Biochemist: The target is an HTH arsR-type domain-containing protein, and the binder is a 93-residue minibinder.

Target: MDEARRMLKVYRAIDNDHRLNILAVLSNEPGISFNDLAKRIGINRGLLAYHLGVLKRVRLVRCEYERRSKKFTRYWLTEEGMEIVRKFKLNENDEATSIKV

Starting design: DEALAEKLLKKALKALKELRKALEKGEKISEETIDRYLKKGIEDMFSFPAAKQAIAAAQGDKTVSFRDVRKKHRKKLEEMAELIEEILEIAEQ

The predicted pose of the binder on its target:
């Protein structure tokens, strides 16, 4: 039951358009900086920090800061984050298949 | 067929409703069985939007987005999530 509870927490964490976009960007650009991620997602830094916090809490995202500056903090999917994105194809359909052929 | 993905999601929802009912009646169901049903239900919730999109794309409709499918079926997906939460609470008491 602990695993089912965790899976539900993960589901709730990814049930948001911004967080889905974040996961997709990190899948394609591991190690992207906080500032570049904000530009890529198209949201302000405060909102980005909130959403990254949600994803970090469920261990789908990890970060590595540099010189104690948030704008240079770099972000990656964790191993579990990569597995979730891959297993449920969260990044393969949103960017490529949403664009008209 | 898009209808197939919806049928599978409805089957998962029905199975969870039956599990909740059985637990509410005091039926003894193993933790392993409960865990299996919950994991399957959550996996179906994750997979459903991608399955709908892939089916639509195979039928030549590449305008169906993962996000749009999730929003269109939000009520059913939320009903499943709430049901899973209820089952977890019952089973862990």
């Amino acid at each position: 039951m602990d695993e089912a509870r965790r899976m539900l927490k993960v589901y709730r964490a990814i049930d948001n358009d911004h967080r889905l976009n974040i996961l997709a960007v990190l899948s394609n650009e591991p190690g992207i900086s906080f500032n570049d991620l904000a530009k890529r997602i198209g949201i302000n830094r405060g909102l980005l920090a909130y959403h990254l916090g949600v994803l970090k809490r469920v261990r789908l995202v990890r970060c590595e800061y540099e010189r104690r500056s948030k704008k240079f903090t770099r972000y990656w999917l964790t191993e579990e984050g990569m597995e979730i994105v891959r297993k449920f194809k969260l990044n393969e359909n949103d960017e490529a298949t949403s664009i008209k052929v | 067929d898009e209808a197939l993905a919806e049928k599978l999601l409805k089957k998962a929802l029905k199975a969870l409703k039956e599990l909740r009912k059985a637990l509410e009646k005091g039926e003894k169901i193993s933790e392993e069985t409960i865990d299996r049903y919950l994991k399957k239900g959550i996996e179906d919730m994750f997979s459903f939007p991608a399955a709908k999109q892939a089916i639509a794309a195979a039928q030549g409709d590449k305008t169906v987005s993962f996000r749009d499918v999730r929003k269109k079926h939000r009520k059913k997906l939320e009903e499943m999530a709430e049901l899973i939460e209820e089952i977890l609470e019952i089973a862990e008491q």

How does the binder sit?

Structural biologist: It lies against the target with its second and third helices. On helix 2, Ile42 meets the target's Ala4, Met7 and Leu8, while Phe46 nestles among the target's Val10, Tyr11, Ile14 and Phe88. Helix 3 adds hydrophobic contacts and salt bridges, including those to the target's Arg5, Arg12, Asp15 and Asp17. All structures and outcomes here are model predictions, untested by experiment.

Biochemist: Round 1 changes the binder's glutamate 43 to methionine and leucine 77 to tyrosine. What happens?

Structural biologist: The pair ranks lower than the start. On helix 2, Met43 still touches the target's Met7 and Phe88 but cannot keep the salt bridge to its Lys87. On helix 3, Tyr77 makes fuller contact with the target's Tyr11. Either mutation could be responsible.

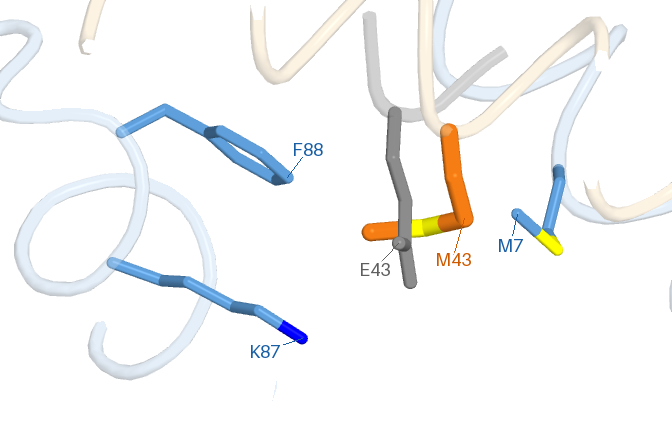
Glutamate 43 to methionine, with the old side chain gray, the new one orange, and the target's Met7, Lys87 and Phe88 blue. These views use one predicted model apiece and draw its polar contacts as dashes; the text goes by what most predictions agree on, which may be fewer bonds.

Biochemist: And round 2, alanine 57 to glutamate?

Structural biologist: It ranks about level with the start, which remains the current lead. Neither side chain at this helix 2 position holds a steady contact with the target, so the added charge probably has little to act on.

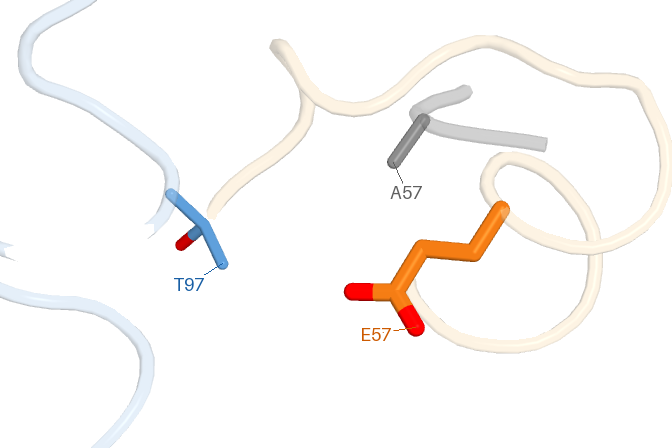
Alanine 57 to glutamate, with the target's Thr97.

Biochemist: Round 3 combines isoleucine 42 to phenylalanine, phenylalanine 66 to lysine and arginine 70 to asparagine.

Structural biologist: That design is less likely to bind, by the model, and its placement is too uncertain to read new contacts. Ile42 originally fits against the target's first helix, Phe66 covers the target's Leu20 and Leu90, and Arg70 pairs with its Asp15 and Asp17. Crowding, a charge on a hydrophobic patch and lost salt bridges are all plausible costs.

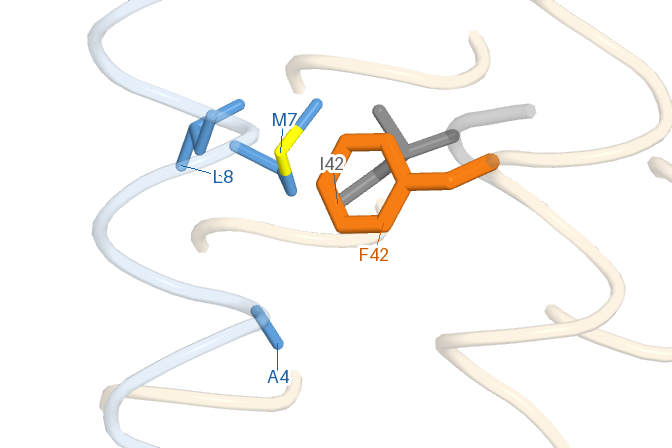
Isoleucine 42 to phenylalanine, with the target's Ala4, Met7 and Leu8.

Biochemist: What about round 4, lysine 39 to alanine with leucine 88 to phenylalanine?

Structural biologist: It is computed to be unfavorable. Ala39 gives up the salt bridge to the target's Glu3 and the packing against its Met7. Phe88, on the binder's helix 3, adds contact with the target's Ala4, but the binder's Glu31, Leu38 and Ala91 lose their contacts nearby. The larger ring may disturb the fit, though the shortened side chain could matter as much.

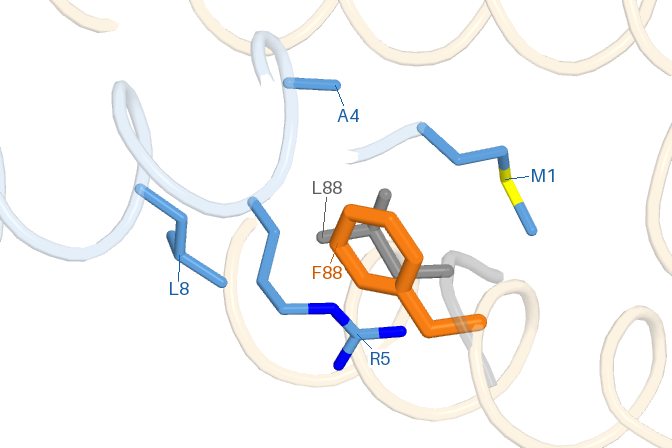
Leucine 88 to phenylalanine, with the target's Met1, Ala4, Arg5 and Leu8.

Biochemist: Round 5 is leucine 77 to phenylalanine alone.

Structural biologist: It ranks lower than the start. Both side chains only graze the target's Tyr11, so the contacts don't explain the drop. It does suggest that the aromatic ring at this position may have contributed in round 1.

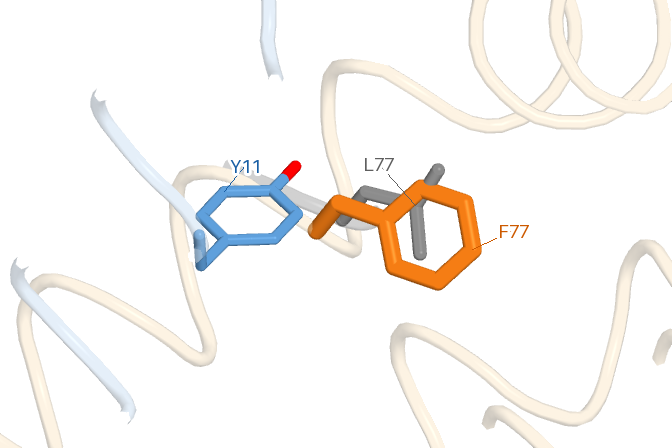
Leucine 77 to phenylalanine, with the target's Tyr11.

Biochemist: Round 6 brings aspartate 35 to glutamate, leucine 38 to alanine and glutamine 53 to methionine.

Structural biologist: This ranks higher, and all three helix 2 mutations enter the current lead. Glu35 keeps the hydrogen bond to the backbone of the target's Met1 and now also rests against that residue. Ala38 largely withdraws from the target's Ala4, while the binder's Leu88 shifts onto it. Met53 loses the hydrogen bond to the target's Asn93 backbone. A better fit around the target's N-terminus is possible, but no mutation earns separate credit.

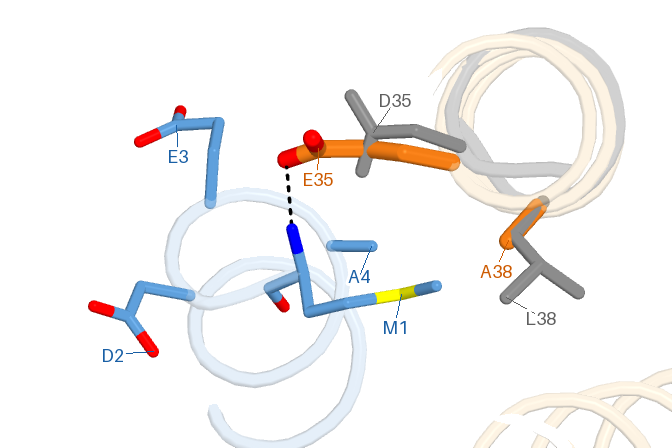
Aspartate 35 to glutamate and leucine 38 to alanine, with the old binder overlaid on the new pose beside the target's Met1 through Ala4.

Biochemist: How does round 7 go, with leucine 77 to valine and leucine 88 to glutamine?

Structural biologist: It ranks far lower than the current lead, with no reliable bound structure. In the lead, Leu88 lies against the target's Ala4 and Arg5, and polar glutamine may suit that spot poorly. Position 77 has already proved sensitive despite little contact, so valine may share the blame.

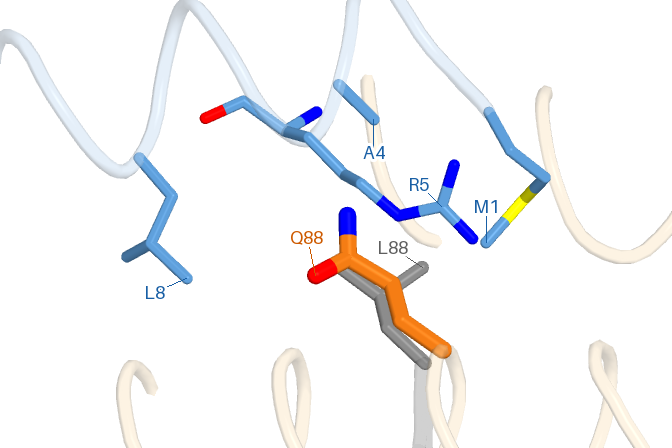
Leucine 88 to glutamine, with the target's Met1, Ala4, Arg5 and Leu8.

Biochemist: Round 8 pairs methionine 45 to tyrosine with glutamate 85 to arginine.

Structural biologist: By the model, this is far less likely to bind, and no trustworthy pose emerges. In the lead, Met45 on helix 2 leans on the target's Tyr11, while Glu85 on helix 3 touches its Leu8 and pairs with its Arg12. A rigid ring might crowd the first site, or the reversed charge might be repelled at the second; this round cannot separate them.

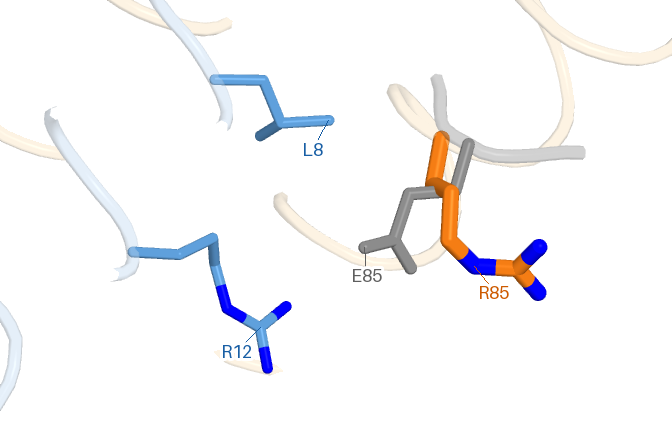
Glutamate 85 to arginine, with the target's Leu8 and Arg12.

Biochemist: And arginine 67 to isoleucine, in round 9?

Structural biologist: The ranking hardly moves, so the lead stays. Arg67, on helix 3, forms salt bridges with the target's Asp17 and Asp94 and a hydrogen bond with its Asn21. Isoleucine trades these for contact with the target's Leu20, which the binder's Arg70 now also touches. Hydrophobic packing may offset the polar losses.

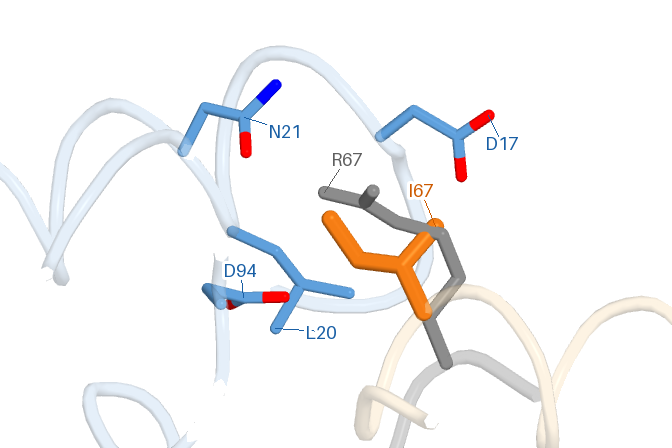
Arginine 67 to isoleucine, with the target's Asp17, Leu20, Asn21 and Asp94.

Biochemist: Round 10 changes arginine 67 to glutamine.

Structural biologist: It is computed to be about neutral and is not kept. Glutamine preserves the hydrogen bond to the target's Asn21 and reaches its Leu20, without the salt bridges. In this lead, the positive charge seems replaceable.

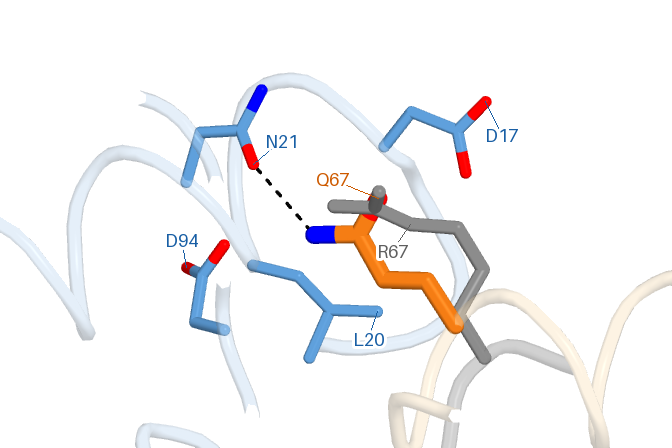
Arginine 67 to glutamine, with the target's Asp17, Leu20, Asn21 and Asp94.

Biochemist: Round 11 has methionine 45 to isoleucine, serine 65 to threonine and glutamate 85 to asparagine.

Structural biologist: Together they are expected to reduce affinity. Ile45 still meets the target's Tyr11, but Thr65, in a loop, loses serine's contact with the target's Asn93. Asn85 stays on the target's Leu8 and drops the salt bridge to its Arg12, which the binder's Glu82 picks up. With that partial compensation, the cause is unclear.

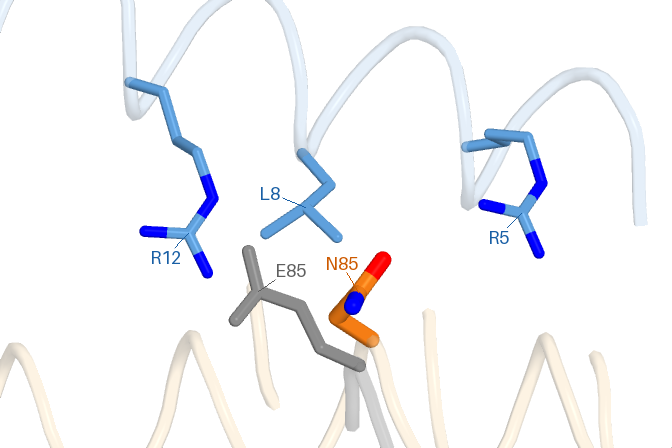
Glutamate 85 to asparagine, with the target's Arg5, Leu8 and Arg12.

Biochemist: What does serine 47 to aspartate do in round 12?

Structural biologist: It is expected to enhance affinity and joins the current lead. Serine has no stable partner on the target, whereas aspartate forms a salt bridge with its Lys87. Further along helix 2, Ala50 and Met53 settle against the target's Lys87 and Phe88, respectively. The charge pairing may draw this stretch closer, apparently outweighing the lost bridge between the binder's Arg67 and the target's Asp94.

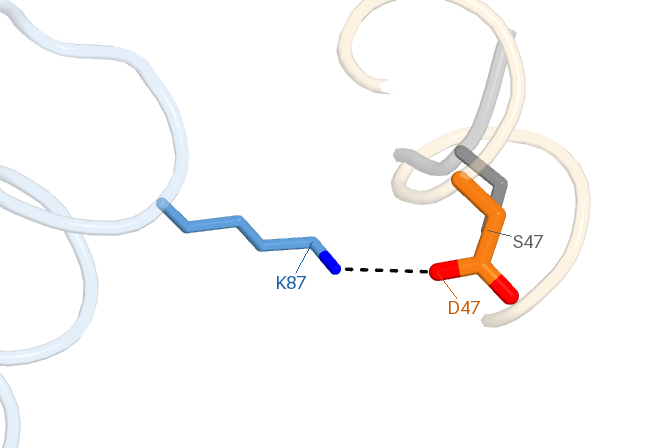
Serine 47 to aspartate, with the target's Lys87.

Biochemist: Round 13 combines isoleucine 42 to serine and glutamate 43 to lysine.

Structural biologist: It ranks about the same, and neither is carried forward. Ser42 still touches the target's Ala4 and Met7 but no longer its Leu8, which the binder's Met45 now covers. Lys43 lies along the target's Met7, as glutamate does. A neighbor filling in may explain the tolerance.

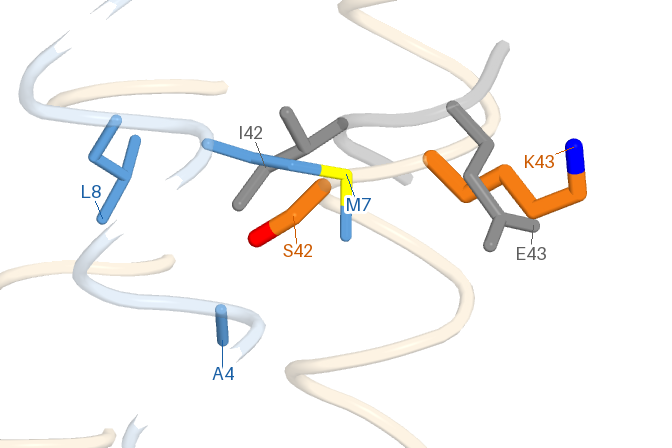
Isoleucine 42 to serine and glutamate 43 to lysine, with the target's Ala4, Met7 and Leu8.

Biochemist: Round 14 takes glutamate 31 to tryptophan, phenylalanine 46 to tyrosine and serine 65 to histidine.

Structural biologist: The combination is computed to be strongly unfavorable. Trp31 keeps contact with the target's Met1, while His65 leaves its Asn93. Tyr46 hydrogen-bonds to the backbone of the target's Met7 and Tyr11 but loses touch with its Val10 and Ile14. A hydroxyl may displace the ring in this hydrophobic pocket, although that mutation is not isolated.

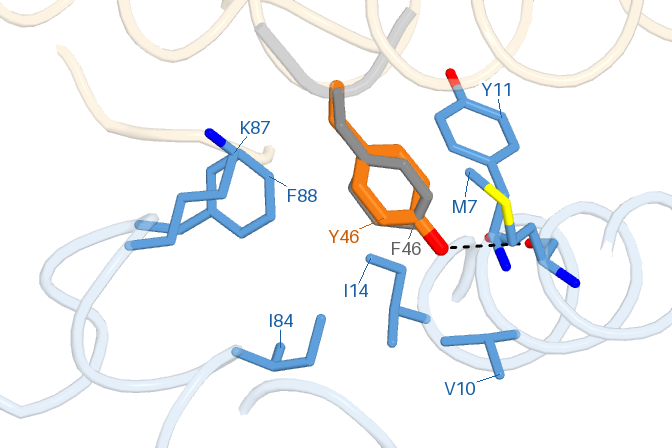
Phenylalanine 46 to tyrosine, with target residues including Met7, Val10, Tyr11, Ile14 and Phe88.

Biochemist: Round 15 is glutamate 85 to arginine by itself.

Structural biologist: Predicted binding is essentially unchanged, and the lead stands. Arginine keeps the contact with the target's Leu8, and the lost salt bridge to its Arg12 seems dispensable. That points toward the binder's Tyr45, or the combination, as the trouble in round 8, though the lead has changed since.

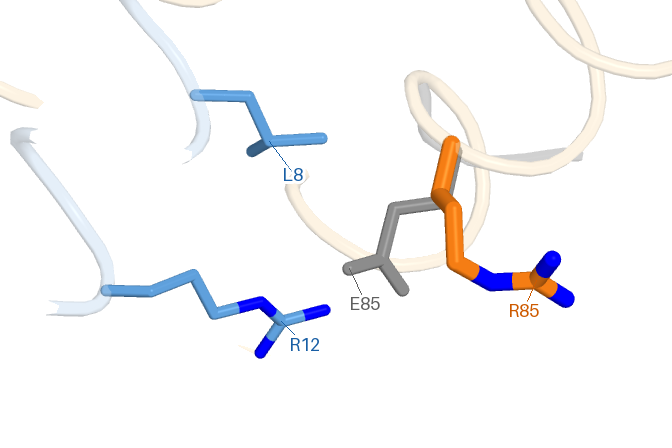
Glutamate 85 to arginine, with the target's Leu8 and Arg12.

Biochemist: Round 16 applies arginine 67 to isoleucine to the current lead.

Structural biologist: This time it ranks lower. Isoleucine touches the target's Asp17 and Leu20 but forfeits the salt bridge to the former and the hydrogen bond to its Asn21. The binder's Ala50 and Phe66 also lose the target's Lys87 and Leu90, respectively. Perhaps the fit with the binder's Asp47 depends more on arginine here.

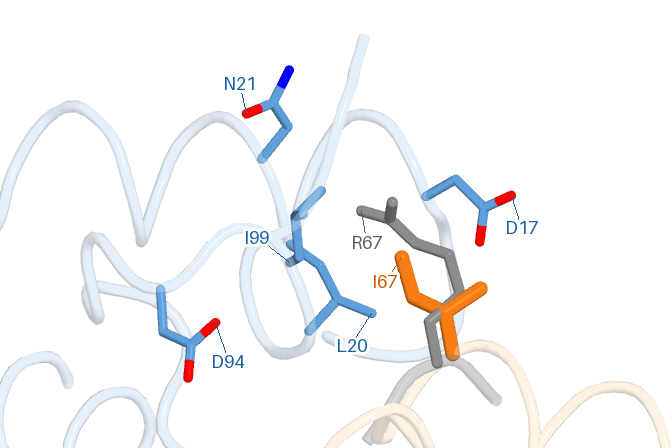
Arginine 67 to isoleucine, with target residues including Asp17, Leu20 and Asn21.

Biochemist: And round 17, methionine 53 to glutamine with valine 64 to serine?

Structural biologist: The model makes this less likely to bind. Met53 rests on the target's Phe88 and Lys89, whereas glutamine only skims its Glu92 and Asn93. The binder's loop position 64 has little contact to lose. Weaker hydrophobic packing is a reasonable guess, but an effect on the loop remains possible.

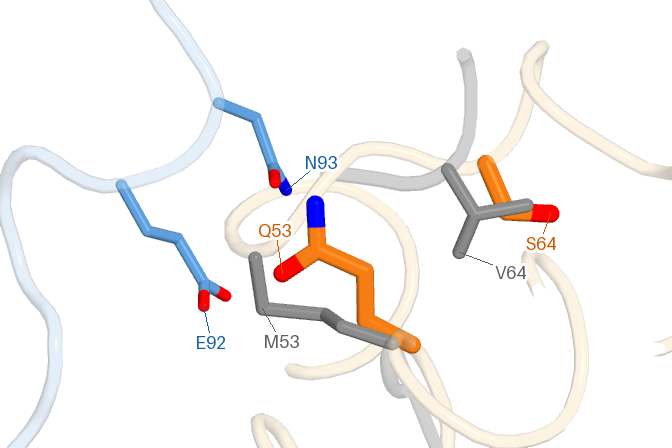
Methionine 53 to glutamine and valine 64 to serine, with the old binder overlaid on the new pose beside the target's Glu92 and Asn93.

Biochemist: Round 18 pairs lysine 39 to isoleucine with proline 49 to leucine.

Structural biologist: The pair is computed to be favorable, and both are kept. Ile39 covers the target's Glu3, Ala4 and Met7 as lysine does, minus the salt bridge. Leu49 sits against the target's Phe88, which proline scarcely reaches. Removing proline may also steady helix 2, but the two contributions cannot be separated.

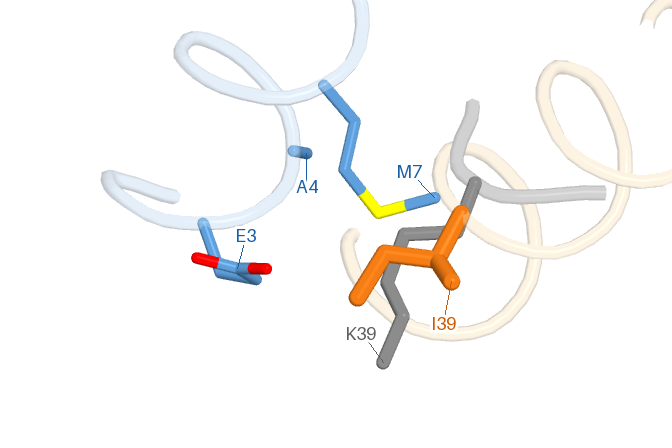
Lysine 39 to isoleucine, with the target's Glu3, Ala4 and Met7.

Biochemist: Which design comes out best overall?

Structural biologist: The one from round 18, which ranks far higher than the start and has a confidently predicted interface. It carries Glu35, Ala38, Ile39, Asp47, Leu49 and Met53.

Final design: DEALAEKLLKKALKALKELRKALEKGEKISEETIERYAIKGIEDMFDFLAAKMAIAAAQGDKTVSFRDVRKKHRKKLEEMAELIEEILEIAEQ

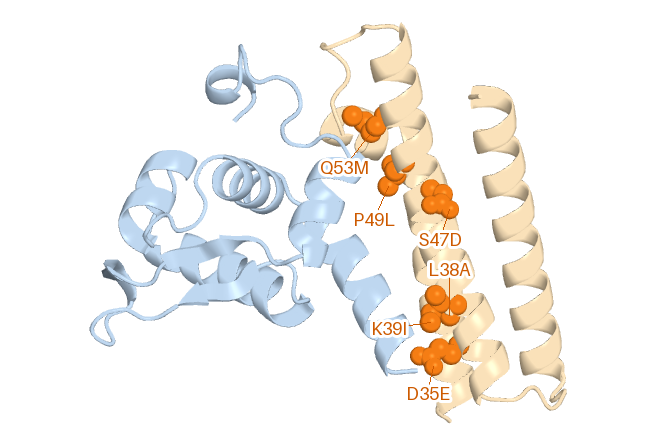
The final complex, with the target pale blue, the binder pale orange and side chains that differ from the start as orange spheres.

Biochemist: So what does this target want from a binder?

Structural biologist: The predictions favor a largely hydrophobic helix 2: Ile39 and Ile42 along the target's first helix, Met45 against its Tyr11, and Phe46, Leu49 and Met53 around its Phe88. They also favor Glu35 at the target's N-terminal backbone and Asp47 near its Lys87, although that salt bridge is not seen in the final structure. On helix 3, they favor hydrophobic Phe66 and Leu88, with Arg67 and Arg70 facing the acidic patch of the target's Asp15 and Asp17.

Binder positions 42, 43 and 85 tolerate some change. The predictions argue against an aromatic ring at binder position 77 and, less certainly because these come in combinations, against tyrosine at 45 or 46, lysine at 66, and glutamine or phenylalanine at 88. As position 67 shows, a mutation tolerated in one lead can be unfavorable in the next.